# Side-chain replacements in an antibody Fv designed against methylated-DNA--protein-cysteine methyltransferase

The target is a bacterial methylated-DNA--protein-cysteine methyltransferase.

Target sequence: MASPFTQKIIETIRAIPEGSVTTYGRVAALAGNRRGARQVARVLHTSSRTENLPWHRVINREGRISLGELQGYDEQKRLLQAEGVRFDETDRIDLERFGWPPFDPMVTGA

Starting Fv, numbered sequentially along each chain: VH: EVQLVESGGGLVQPGGSLRLSCAASGFTFSERYMNWVRQAPGKGLEWVGQIETKSSGYTTHYAESVKGRFTISRDDSKNSLYLQMNSLKTEDTAVYYCAREGYPFQPGIDYWGQGTTVTVSS VL: DIVMTQTPLSLSVTPGQPASISCKSSQSVLNSLGFDLLNWVLQKPGQSPQRLIYEASNRSSGVPDRFSGSGSGTDFTLKISRVEAEDVGVYYCMQVYEPPTFGQGTKLEIK

Predicted structure:
Amino acid sequence: MASPFTQKIIETIRAIPEGSVTTYGRVAALAGNRRGARQVARVLHTSSRTENLPWHRVINREGRISLGELQGYDEQKRLLQAEGVRFDETDRIDLERFGWPPFDPMVTGA
Amino acid sequence: EVQLVESGGGLVQPGGSLRLSCAASGFTFSERYMNWVRQAPGKGLEWVGQIETKSSGYTTHYAESVKGRFTISRDDSKNSLYLQMNSLKTEDTAVYYCAREGYPFQPGIDYWGQGTTVTVSS
Amino acid sequence: DIVMTQTPLSLSVTPGQPASISCKSSQSVLNSLGFDLLNWVLQKPGQSPQRLIYEASNRSSGVPDRFSGSGSGTDFTLKISRVEAEDVGVYYCMQVYEPPTFGQGTKLEIK
Repeated sequence: MASPFTQKIIETIRAIPEGSVTTYGRVAALAGNRRGARQVARVLHTSSRTENLPWHRVINREGRISLGELQGYDEQKRLLQAEGVRFDETDRIDLERFGWPPFDPMVTGA
Repeated sequence: EVQLVESGGGLVQPGGSLRLSCAASGFTFSERYMNWVRQAPGKGLEWVGQIETKSSGYTTHYAESVKGRFTISRDDSKNSLYLQMNSLKTEDTAVYYCAREGYPFQPGIDYWGQGTTVTVSS
Repeated sequence: DIVMTQTPLSLSVTPGQPASISCKSSQSVLNSLGFDLLNWVLQKPGQSPQRLIYEASNRSSGVPDRFSGSGSGTDFTLKISRVEAEDVGVYYCMQVYEPPTFGQGTKLEIK
């Protein structure tokens, strides 16, 4: 049985709305451990398929896709673009515009 | 049961062309990136190239040794992967494997076909 | 290209004894999320290759627990705690950080 933290990570990722993105750190914070961004990446690695997660909606804190070119970069980008998410000329997503959840002073550092 | 079955191998002269096919079953082919990998007689494995899915625009990638001569394509309605090989050289002699890429966040080949043999010889 | 160097290239092991294979990459294969994009592949005699290990240390489904992978960055090791007859074949390391490249292979035989 998955740990309570892992279960909350899965629930948080499922809750990301279409057309929005979040970061590994924000998922970790919402799941109850602000230092847990690596575990979020681990959950995406192990559970995205079996839990049918919208994995494409999770990016790094710089507003960039972390996947390598041959590891799904273009797929993630196109999935996000199809949901209306925009990339600037340096392949960054504006987290102020597309970030989820919208600004919340109780959710800091991510 | 996952199956990848290659066909179309044979003997061809240098400068010739050959088209390999791979029939896929037991999984949702249209959702998976696919690779070609080859193995020269008595040698190790060499990646040839990859084709992505419809959602990524069917982007292709090639090893430098085959770029410009080989073309990877797929037909999702037929669950089939193809390798068009042109301007063949003796060093292209190998067993060619159809290979399924892992899911996003788990890159690397997770299933290999049986292989088909290409011999380039005068 | 990232060059993958395996040692030894050939290994002869008494049944029941451990075996160890080293793989070194010319560049780090650790991605920005902290995962080593290094796989181990086994090709048994007369068979096509099969994946044993992904991300340096994770066993693929159905792979016995006597196989273990370790290492990070540029230095990786595959260990077999007790070699069995069915383990004969050629072992390859494979990086998937960039366009994939393979080590030269290590042939495992039973003494």

All structures and outcomes here are computed predictions, and binding has not been measured.

## 1. Heavy T59E and F105I

With heavy T59E (CDR-H2) and F105I (CDR-H3), the variant ranks lower than the starting design, which remains the parent. Heavy F105 lies against target L44, H45, W55 and L67, while heavy T59 grazes target D74. The variant cannot be placed reliably, so lost aromatic packing and repulsion from target D74 are only possible causes.

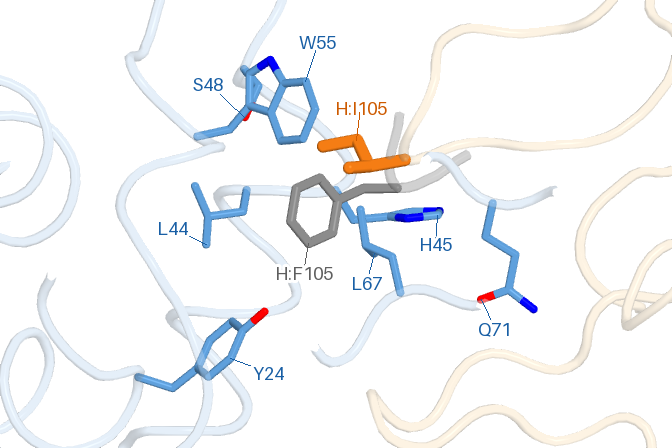
Heavy F105I, with the old side chain gray, the new one orange, and target Y24, L44, H45, S48, W55, L67 and Q71 blue. Throughout, dashed lines are the polar contacts of just the one model drawn; the text goes by what most predictions agree on, which may be fewer bonds.

## 2. Heavy S55P and light S32E

Heavy S55P (CDR-H2) and light S32E (CDR-L1) raise predicted affinity sharply, and this variant becomes the parent. Both serines make only marginal contact. The proline rests on target E75 and L79, and the longer glutamate hydrogen-bonds to target N60 and S66. Either replacement could account for the gain.

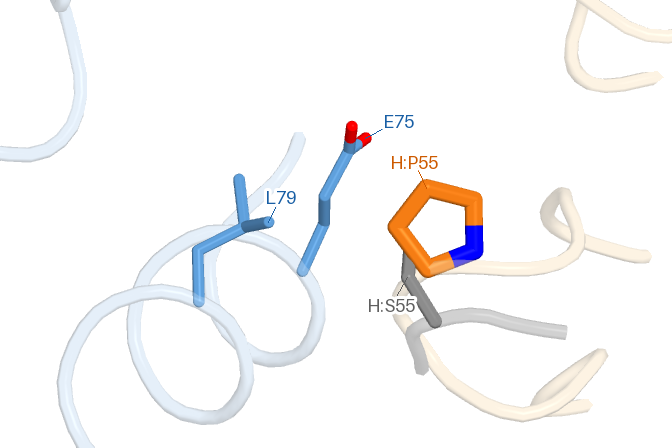
Heavy S55P with target E75 and L79.

## 3. Light F35T

Light F35T in CDR-L1 weakens the modelled interaction and is not kept. The phenylalanine covers target A41, R42 and H45, whereas threonine makes no lasting contact. It is probably too short to reach this helical surface.

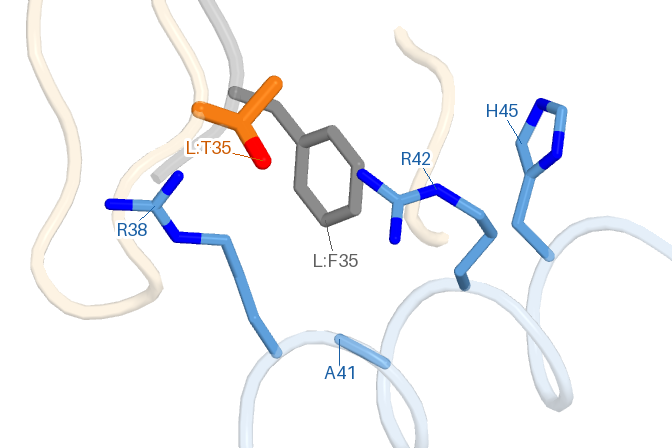
Light F35T with target R38, A41, R42 and H45.

## 4. Light E32H and E55S

Combining light E32H (CDR-L1) with light E55S (CDR-L2) is predicted to be severely damaging, so the parent stands. The histidine bonds to the backbone of target S66 but lacks the glutamate's hydrogen bond to target N60. The serine still bonds to target H45, while packing on that residue passes to light Y54. A backbone hydrogen bond between light G34 and target R38 also disappears. Both replacements may contribute to the loss.

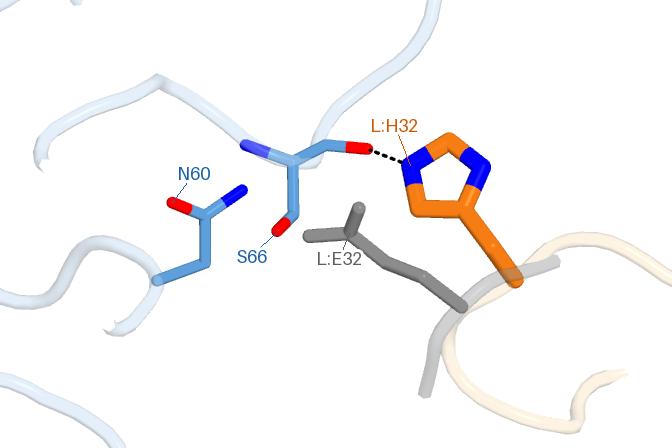
Light E32H with target N60 and S66.

## 5. Heavy P104I

The CDR-H3 variant heavy P104I ranks higher and is carried forward. Proline contacts target W55, and isoleucine extends that contact to target L67 and G72. The branched hydrophobic side chain appears to fill this largely nonpolar patch more completely.

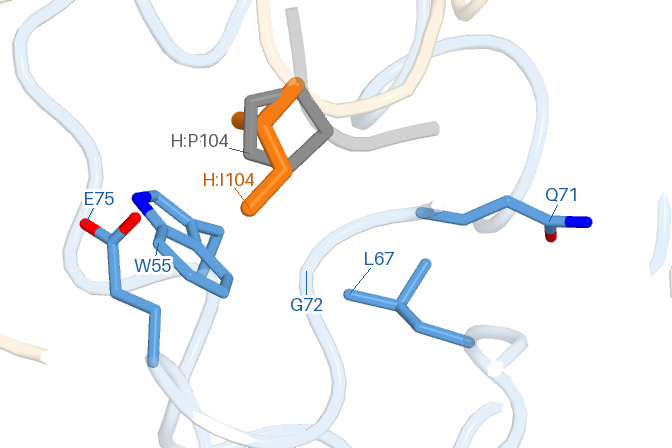
Heavy P104I with target W55, L67, Q71, G72 and E75.

## 6. Heavy E52Q and T53N

When heavy E52Q and T53N enter CDR-H2 together, the modelled interaction gets stronger, and both are kept. The glutamine removes a negative charge near target D74 and hydrogen-bonds to the backbone of target E69. The asparagine bonds to target E75, which threonine hardly reaches. Heavy P55 also gains a backbone hydrogen bond to target R78, and heavy T59 bonds to target D74. Neutral amides seem to suit this acidic surface, although their separate effects are unresolved.

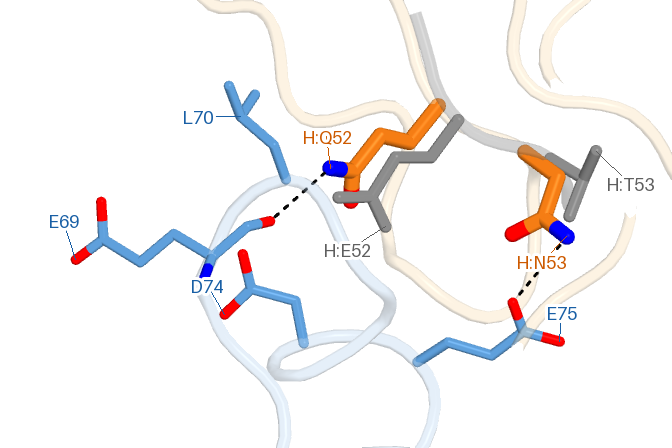
Heavy E52Q and T53N with target E69, L70, D74 and E75.

## 7. Heavy P55G

Heavy P55G leaves predicted affinity about level, and the parent keeps its proline. Glycine gives up the packing against target E75 but preserves the backbone hydrogen bond to target R78. The proline ring therefore seems dispensable in this parent.

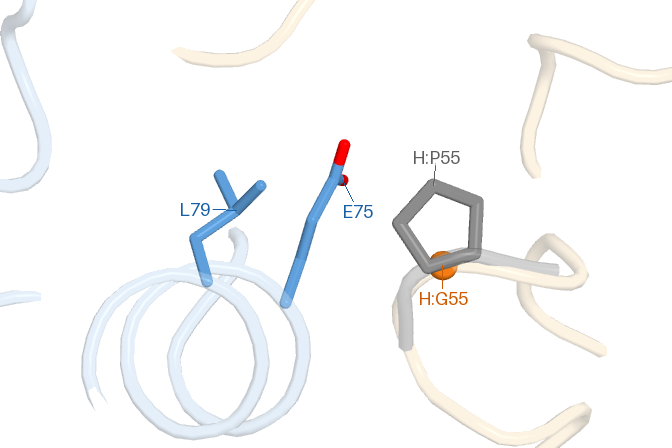
Heavy P55G with target E75 and L79.

## 8. Heavy Q52R and Q106T

With heavy Q52R (CDR-H2) and Q106T (CDR-H3), predicted affinity falls, and neither is retained. The arginine keeps the bond to the target E69 backbone, contacts target L70 and forms a salt bridge with target D74. Heavy position 106 only skims target H45 with either residue. These local contacts do not explain the decline. Shifts around target Q71 may matter, since it loses heavy P107 and its backbone hydrogen bond moves from light V96 to light Y97.

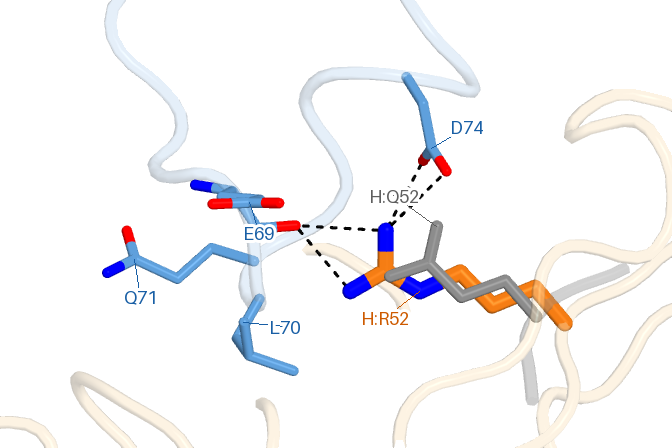
Heavy Q52R with target E69, L70, Q71 and D74.

## 9. Heavy N53H and Y103Q

The variant carrying heavy N53H (CDR-H2) and Y103Q (CDR-H3) ranks lower and is set aside. The histidine still hydrogen-bonds to target E75, and the glutamine still lies against target R49. However, heavy Y33 loses its contacts with target G72 and E75, and heavy P55 also leaves E75. The bulkier histidine may disturb its neighbours, though an effect of the lost tyrosine cannot be excluded.

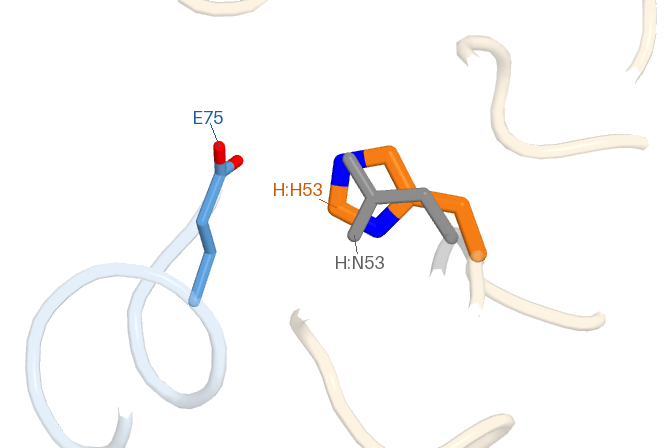
Heavy N53H with target E75.

## 10. Light E98L

Light E98L in CDR-L3 is predicted to be tolerated, without displacing the parent. Both side chains have only glancing contact with target L70, which probably explains why removing the charge matters little.

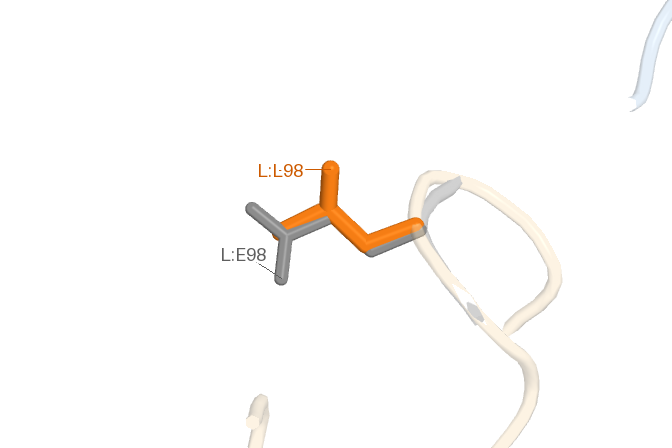
Light E98L, with no target residue near enough to be drawn.

## 11. Heavy S56A and Y103R

Heavy S56A (CDR-H2) with Y103R (CDR-H3) ranks alongside the parent, which is retained. The alanine maintains packing against target D74 and E75 and adds a backbone hydrogen bond to target R78. The arginine stays against target R49 despite their like charges. Elsewhere, light E55 gains a hydrogen bond to target H45, while several contacts lapse, including that of heavy T59 with target D74. Gains and losses may cancel.

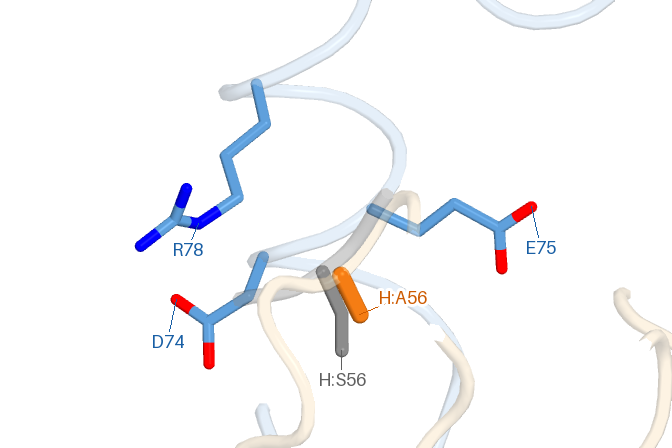
Heavy S56A with target D74, E75 and R78.

## 12. Heavy Y33L and light L33F

Heavy Y33L (CDR-H1) and light L33F (CDR-L1) make the modelled interaction much weaker and are discarded. The new leucine loses the tyrosine's hydrogen bond to target E75 and most of its contact with target G72. The phenylalanine occupies the same patch as light L33, on target Y24, A41 and S66, but neighbouring light E32 loses its bond to target N60. Heavy I104 also separates from target L67. The missing tyrosine and crowding in CDR-L1 are both plausible causes.

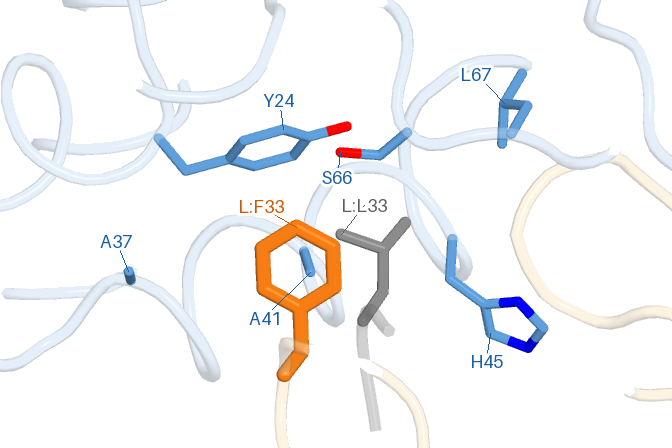
Light L33F with target Y24, A37, A41, H45, S66 and L67.

## 13. Heavy Q52D and light P100E

After heavy Q52D (CDR-H2) and light P100E (CDR-L3), predicted affinity falls steeply, and the parent is unchanged. In the parent, heavy Q52 bonds to the target E69 backbone and light P100 just reaches target L70. No dependable binding geometry emerges for the variant. Added carboxylates may be repelled by target E69 and D74, and removing the proline could alter the loop.

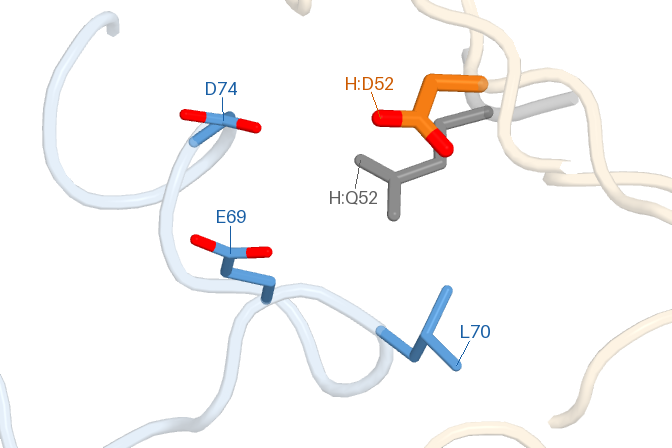
Heavy Q52D laid onto the parent's pose, with target E69, L70 and D74.

## 14. Heavy Y33K and light L37Y

Heavy Y33K (CDR-H1) paired with light L37Y (CDR-L1) is predicted to be damaging and is not adopted. The lysine bonds to the backbone of target L70 in place of the tyrosine's contacts with target G72 and E75, and heavy Q52 loses its bond to target E69. Light position 37 contacts target Q71 either way. As in variant 12, the result suggests a role for heavy Y33 without isolating it.

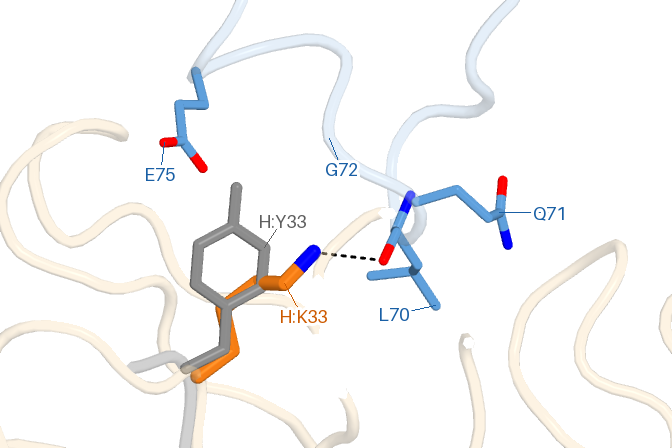
Heavy Y33K with target L70, Q71, G72 and E75.

## 15. Heavy G57V

Heavy G57V in CDR-H2 scarcely changes the modelled interaction, so glycine stays. Valine adds packing against target R78, and light E55 bonds to target H45. Losing the hydrogen bonds from heavy P55 to target R78 and from heavy T59 to target D74 may offset these gains.

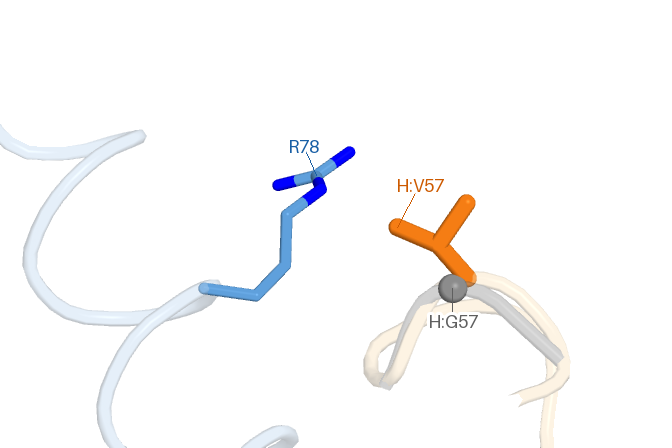
Heavy G57V with target R78.

## 16. Heavy Q52L

Heavy Q52L ranks lower than the parent and is not kept. Leucine is similar to glutamine in size, but its side chain cannot hydrogen-bond to the target E69 backbone and only brushes target E69 and D74. Although other hydrogen bonds form elsewhere, this single replacement suggests that the amide is useful here.

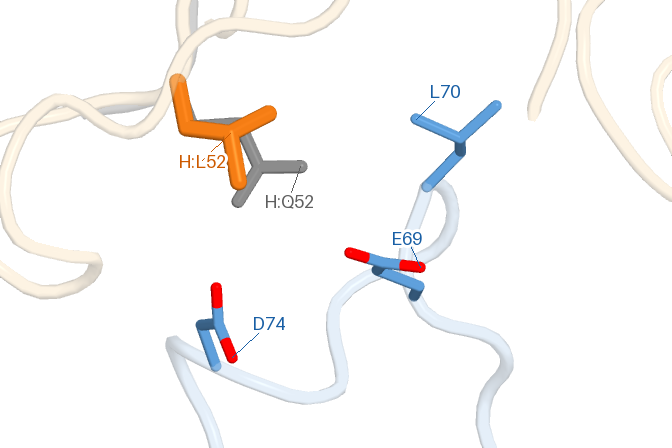
Heavy Q52L with target E69, L70 and D74.

## Final design and target preferences

The best design is variant 6, which ranks far higher than the start and has a confidently predicted interface. It carries heavy E52Q, T53N, S55P and P104I, together with light S32E.

Final sequence: VH: EVQLVESGGGLVQPGGSLRLSCAASGFTFSERYMNWVRQAPGKGLEWVGQIQNKPSGYTTHYAESVKGRFTISRDDSKNSLYLQMNSLKTEDTAVYYCAREGYIFQPGIDYWGQGTTVTVSS VL: DIVMTQTPLSLSVTPGQPASISCKSSQSVLNELGFDLLNWVLQKPGQSPQRLIYEASNRSSGVPDRFSGSGSGTDFTLKISRVEAEDVGVYYCMQVYEPPTFGQGTKLEIK

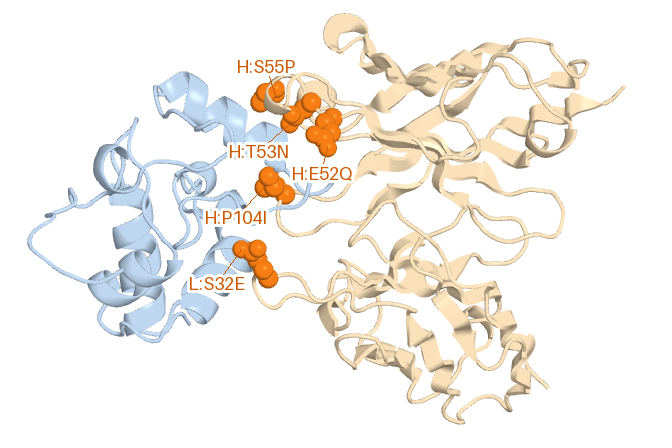
The final complex, with the target pale blue, the binder pale orange and side chains that differ from the start as orange spheres.

The predictions favor substantial hydrophobic side chains around target H45, W55 and L67. Single replacements support isoleucine at heavy 104 and phenylalanine at light 35, and a paired replacement is consistent with keeping heavy F105.

Along the acidic stretch containing target E69, D74 and E75, they favor neutral hydrogen-bond donors: heavy Q52, N53 and Y33. Near target N60 and S66, they favor a glutamate at light 32 that reaches both. Of these residues, only heavy Q52 is tested alone.

Heavy P55G, heavy G57V, light E98L and the heavy S56A and Y103R pair are predicted to be tolerated without benefit. The predictions argue against shrinking light F35 or placing leucine at heavy 52. Less directly, they also argue against a charge of either sign at heavy 52, added acids facing the acidic stretch, and replacements that disrupt the contacts of heavy Y33 or light E32.